Scientist: A methionine on a helix of ZapA, a cell division protein from a Deltaproteobacteria bacterium, sits amid this nanobody's modelled binding site.

The target is MATKKSVSVRILDQTFHMTTDASPERVDKIAEFLSKNLQQAIMKSKSGSPYQAAILAALNITEKYFDAIEKQGELKSRVTEKSKKILGLLESAGSPAKHP

The starting nanobody is DVQLVESGGGLVQPGGSLRLSCAASGDVSSIIIMGWYRQAPGKQRELVATISRGGITYYADSVKGRFTISRDNAKNTVYLQMNSLRPEDTAVYYCNAVTLNRSFRFNKYWGQGTLVTVSS

A model of the two together, with the target as the first chain:
Amino acid sequence: MATKKSVSVRILDQTFHMTTDASPERVDKIAEFLSKNLQQAIMKSKSGSPYQAAILAALNITEKYFDAIEKQGELKSRVTEKSKKILGLLESAGSPAKHP
Amino acid sequence: DVQLVESGGGLVQPGGSLRLSCAASGDVSSIIIMGWYRQAPGKQRELVATISRGGITYYADSVKGRFTISRDNAKNTVYLQMNSLRPEDTAVYYCNAVTLNRSFRFNKYWGQGTLVTVSS
């Protein structure tokens, strides 16, 4: 198990304290990504409500999450198809000589 | 309250460059995001680019790679460097600032706009 650490994370103008076993680099990456989405939601929102801006940002992030899942599934299918083609070519052409 | 003054607009040929500036005054310590919108004749105002106090930037797809937003915190000024300008970039460009007040509410402030015309 990775050791959890207490960290301070800045998201836009707010500082949060959390416990995580994620690397500092991953925490910074998460904070930057969230900050970009919050910034976009704030700029596009007609409301002055930070709560509503947070909901809009969360909806945006959720959409990106499902898009990423779809792309991962597509990539896995393409890799599997190409792997089958390569194996078929090797089997029909004979195996290359292997030397331990 | 925050006052915003844009400058740097003008007439430029396609492929040319312009740099817009927006100086903020008043309650500048409350500003958390600054940015640029544009409005072409007969079109809705659209977001172009933003920059947070911490330097997080965002660009609309139509300007990504051609426009660069930057900030001089000491002068409370943001810049929009516009390169490889196209006739479609012709618009009034508005500076925008977002503040977070003591009641934990966002307020938005706008400049009066600066005209950019890209024409042969």

Colleague: That is target M43, numbering each chain sequentially rather than by an antibody scheme. Nanobody I33, Y37, L47, T50 and V98 surround it. All structures and outcomes here are predictions from a structural model, plausible but unmeasured.

Scientist: What about T57W in CDR2, where threonine grazes target K36 and Q39?

Colleague: Predicted binding is essentially unchanged, so we keep the start as the baseline. Tryptophan only brushes target Q39, apparently adding little.

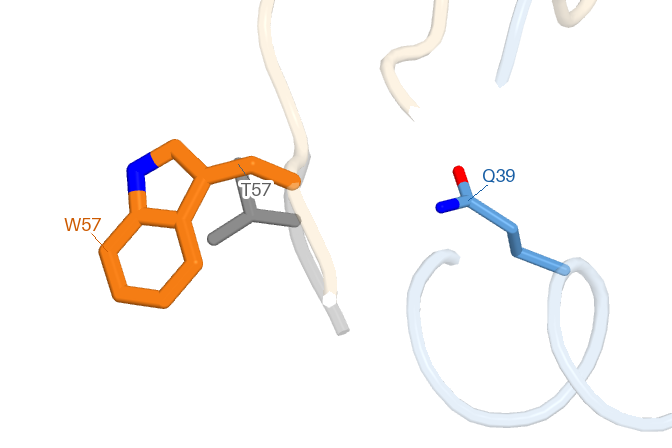
T57W near target Q39, with the old side chain gray, the new one orange and target residues blue. Throughout, dashed lines are the polar contacts of just the one model drawn; only those that persist from model to model count as bonds in the text.

Scientist: Take S52Y, R53K, I56H and V98W together. Serine grazes target L12 and Q39, arginine forms a salt bridge with target D13, isoleucine contacts target K36 and Q39, and valine meets target M43.

Colleague: This is a far poorer predicted binder, with no reliable placement. The larger rings may crowd the interface, but no single mutation can be blamed.

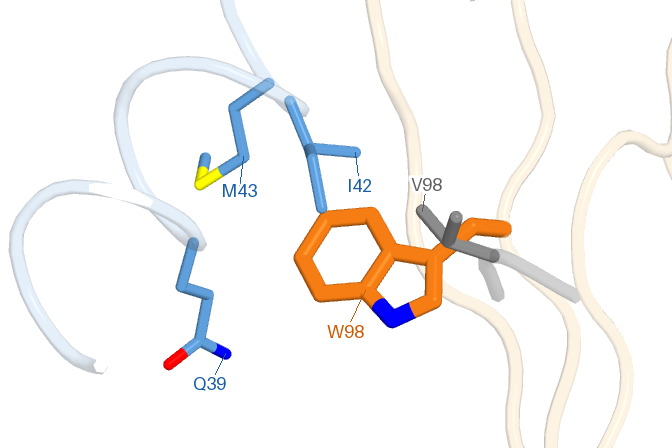
V98W with target Q39, I42 and M43.

Scientist: And T50N, G54E, I56S and R105S? Threonine hydrogen-bonds to target Q39 and touches M43, glycine has no steady partner, isoleucine lies against target K36, and arginine against target S49.

Colleague: They are predicted to impair binding. The pose is uncertain, though lost nonpolar packing at nanobody positions 50 and 56 could contribute.

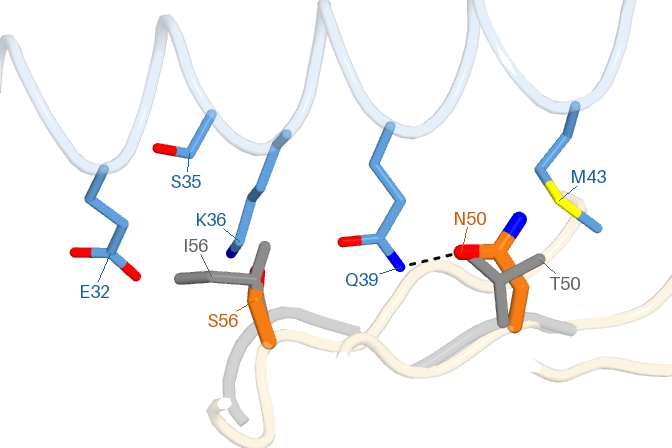
T50N and I56S with target E32, S35, K36, Q39 and M43.

Scientist: What of I33D, R53I, F106W and K108Y? On the target, isoleucine covers Q39, I42 and M43, arginine pairs with D13, phenylalanine meets I42 and the G48–P50 loop, and lysine hydrogen-bonds to the backbone of I42, M43 and S45.

Colleague: The set is computed to be unfavorable. No dependable pose emerges; burying aspartate against nonpolar side chains is one possible cost.

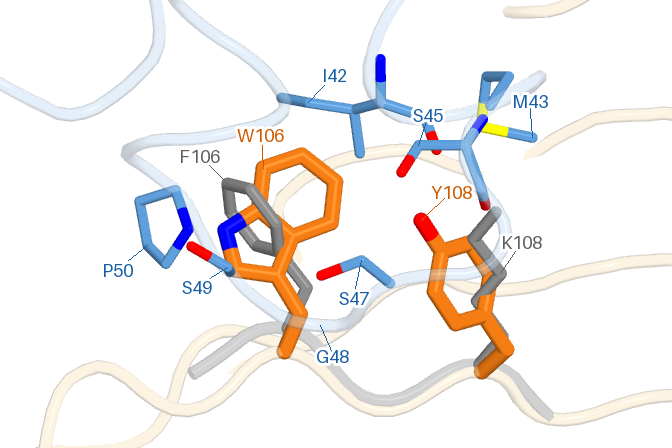
F106W and K108Y, overlaid on the earlier design's pose, with target I42, M43, S45 and S47–P50.

Scientist: Suppose we make I33M and I51L? The first isoleucine contacts target Q39, I42 and M43, while the second skims Q39.

Colleague: That gives a poorer predicted binder, with an unsettled pose. Both replacements are hydrophobic, so shape may matter here.

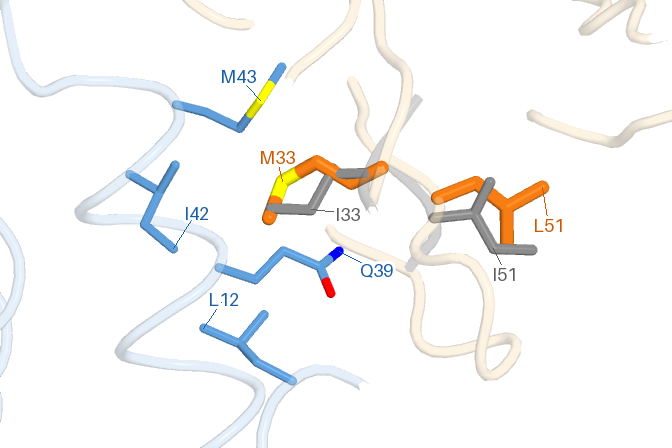
I33M and I51L with target L12, Q39, I42 and M43.

Scientist: How about F106Y in CDR3? The ring rests on target I42, G48, S49 and P50, and its backbone hydrogen-bonds to that of G48.

Colleague: It is predicted to improve binding and becomes the baseline. Tyrosine keeps the same contacts, so they don't explain the gain. Its hydroxyl may suit the loop's polar edge.

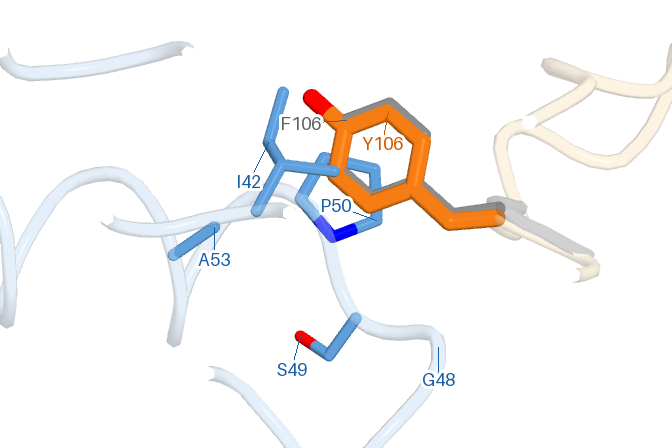
F106Y with target I42, G48–P50 and A53.

Scientist: Then I32F with Y106M? The CDR1 isoleucine touches target D13, and the tyrosine lies on target I42 and the loop.

Colleague: The pair is computed to be strongly unfavorable, and the model cannot place it confidently. Losing a flat ring against target P50 could hurt, as could extra bulk beside D13.

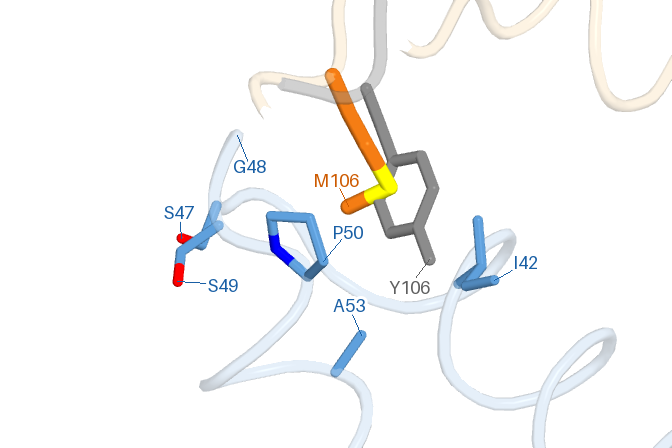
Y106M with target I42, S47–P50 and A53.

Scientist: What does S52Y do alone, given serine's light contact with target L12 and Q39?

Colleague: It is predicted to impair binding. There is no trustworthy pose, but the space may be too tight for a ring.

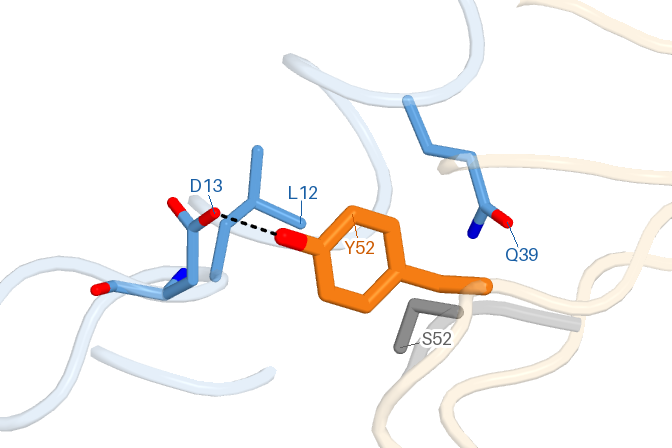
S52Y with target L12, D13 and Q39.

Scientist: Consider I33L with Y106F. Isoleucine meets target Q39, I42 and M43; tyrosine meets target I42 and the loop.

Colleague: This design is a poorer predicted binder. Both positions keep their partners, while nanobody V98 loses target M43 and nanobody I56 gains target S35. Undoing the tyrosine mutation probably contributes, so leucine's share is unclear.

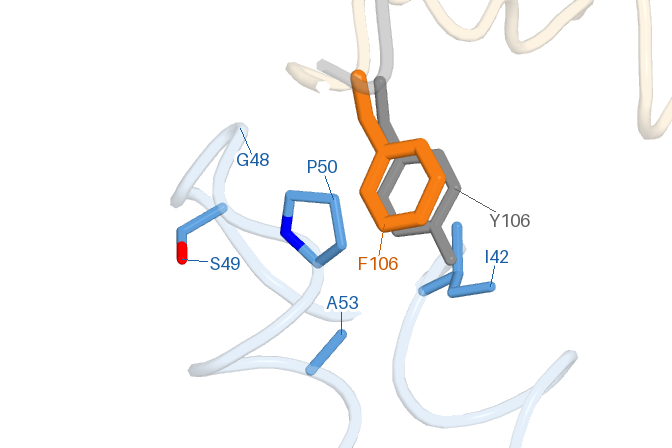
Y106F with target I42, G48–P50 and A53.

Scientist: And L100R with F104L in CDR3? Both old residues graze target Q14 and P50, and phenylalanine also G48.

Colleague: Predicted binding hardly moves, and the baseline stays. Arginine contacts target Q14 and forms a salt bridge with D13, while leucine only skims P50. An exposed charge pair may gain little over contact with water.

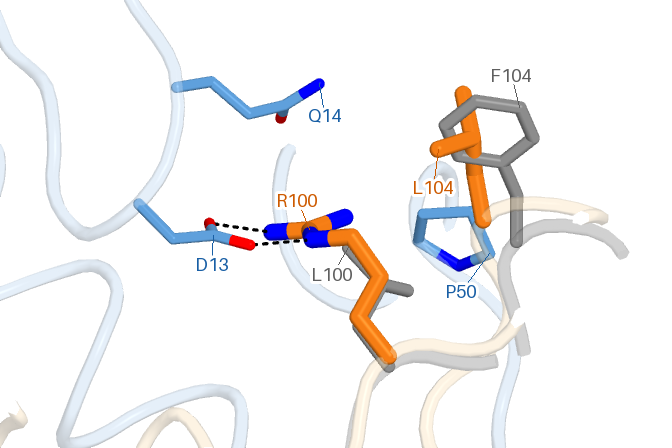
L100R and F104L with target D13, Q14 and P50.

Scientist: What about Y58L and K108F? Tyrosine leans on target Q40, and lysine hydrogen-bonds to the backbone of target I42, M43 and S45.

Colleague: Together they are computed to be favorable, and both enter the baseline. Leucine contacts target Q39 and Q40, while phenylalanine trades the hydrogen bonds for packing against target I42, K46 and S47. Nanobody I56 and L100 also gain contacts. Broader packing may be the reason, but neither mutation is tested alone.

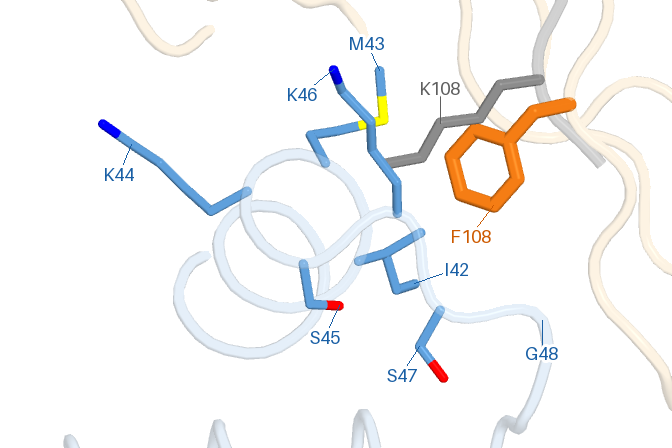
K108F with target I42–G48.

Scientist: Next, R53A and F104R? Arginine has its salt bridge to target D13, and phenylalanine now rests on target P50.

Colleague: The computed effect is neutral, so neither is kept. Alanine has no steady partner, and the new arginine only brushes target Q14 and P50. Both old contacts seem dispensable.

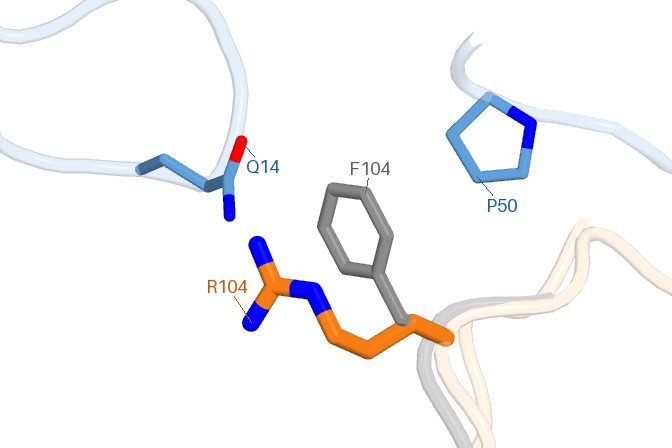
F104R with target Q14 and P50.

Scientist: How does S52D fare, replacing the serine that skims target L12 and Q39?

Colleague: It makes a poorer predicted binder. Aspartate sits more closely against both, and nanobody I33 and I56 gain contacts, but others go, including nanobody I56 with target Q39. Partly burying a charge may be costly in this setting.

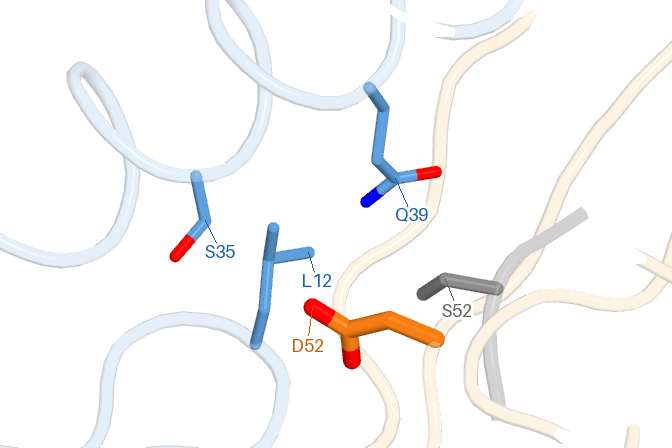
S52D with target L12, S35 and Q39.

Scientist: And I32H, where isoleucine lies against target D13?

Colleague: That is predicted to impair binding severely. Histidine adds a hydrogen bond to target D13, yet nanobody Y106 loses its packing on target G48, among other shifts. Perhaps a ring here disturbs how CDR3 sits, which would also fit the design containing I32F.

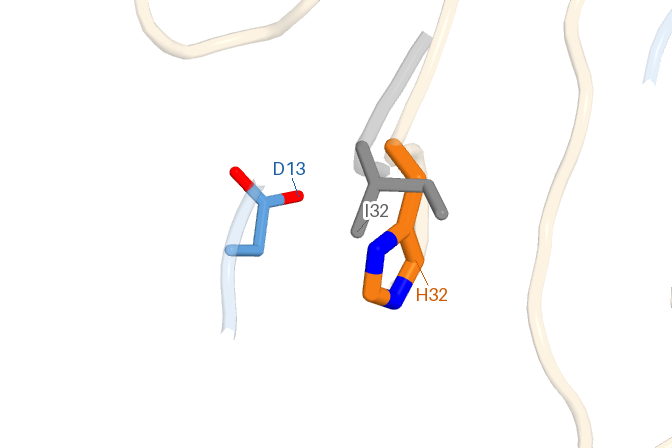
I32H with target D13.

Scientist: What about I56V, L58N, F104Y and F108L? On the target, isoleucine spans S35, K36 and Q39, leucine meets Q39 and Q40, and the phenylalanines touch P50 and I42, K46 and S47, respectively.

Colleague: The combination is computed to be highly unfavorable, with no convincing pose. Trimming several packing side chains at once may leave too little against the helix.

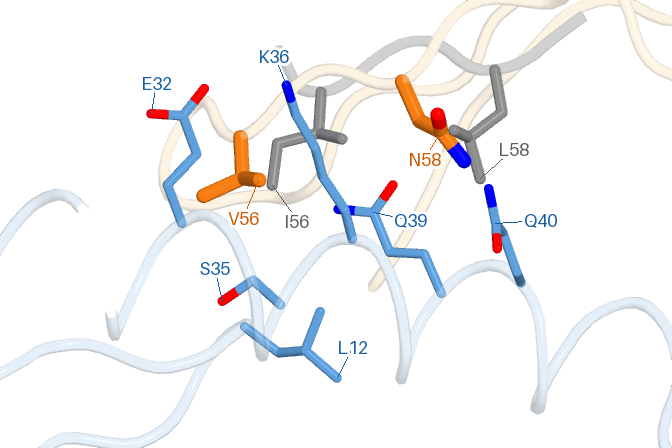
I56V and L58N with target L12, E32, S35, K36, Q39 and Q40.

Scientist: And S52D, G54N, F104N and F108K? Serine grazes target L12 and Q39, glycine has no steady partner, one phenylalanine touches target P50, and the other target I42, K46 and S47.

Colleague: This is a better predicted binder, and all four are kept. Nanobody D52 hydrogen-bonds to target Q39, and nanobody N54 to target R10 and the L12 backbone. Lysine regains its backbone hydrogen bonds, while nanobody N104 only skims the loop and R53 loses its salt bridge. Since S52D alone is unfavorable, it may need these polar surroundings, though no mutation can take sole credit.

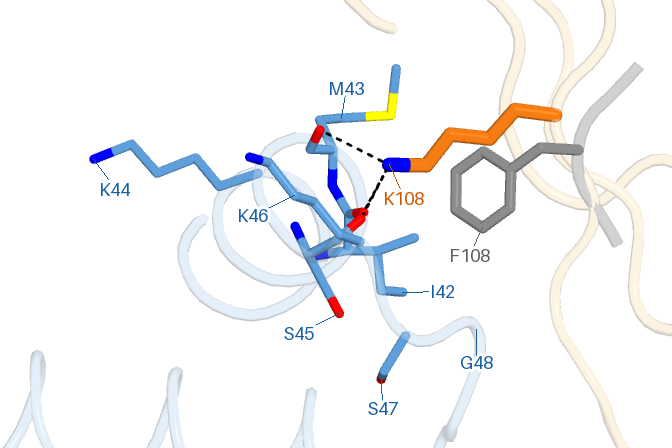
F108K with target I42–G48.

Scientist: Which design comes out best overall?

Colleague: That last one, carrying S52D, G54N, Y58L, F104N and F106Y. It is a far better predicted binder than the start, with moderate confidence in its interface.

Its sequence is DVQLVESGGGLVQPGGSLRLSCAASGDVSSIIIMGWYRQAPGKQRELVATIDRNGITLYADSVKGRFTISRDNAKNTVYLQMNSLRPEDTAVYYCNAVTLNRSNRYNKYWGQGTLVTVSS

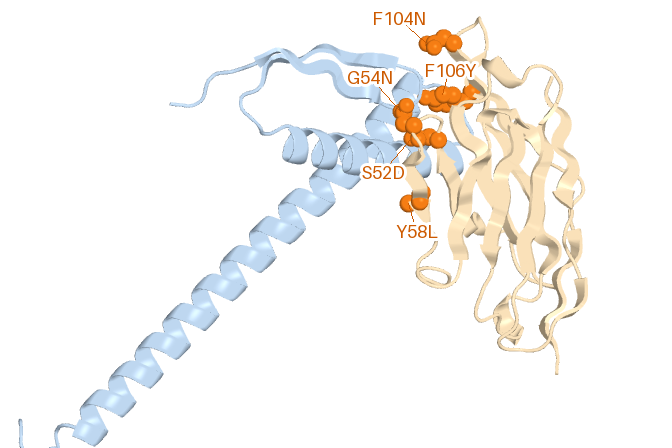
The final complex, with the target pale blue, the nanobody pale orange and side chains differing from the start as orange spheres.

Scientist: So what does this target want?

Colleague: The predictions favor a mostly nonpolar cradle for target I42 and M43, from nanobody I33, Y37, L47, T50 and V98, and tyrosine at nanobody 106 against the target's G48–P50 loop. Nanobody I56 and L58 supply aliphatic packing along the helix. Polar partners suit target Q39 and R10, as with nanobody T50 and the D52–N54 combination. Nanobody 108 accepts lysine bonding to the target backbone or, alongside L58, phenylalanine. Nanobody 57 and 104 look tolerant, and salt bridges to target D13 seem optional. The predictions disfavor rings at nanobody 32 and 52, aspartate at 52 on its own, and every design tried that replaces nanobody I33 or I56.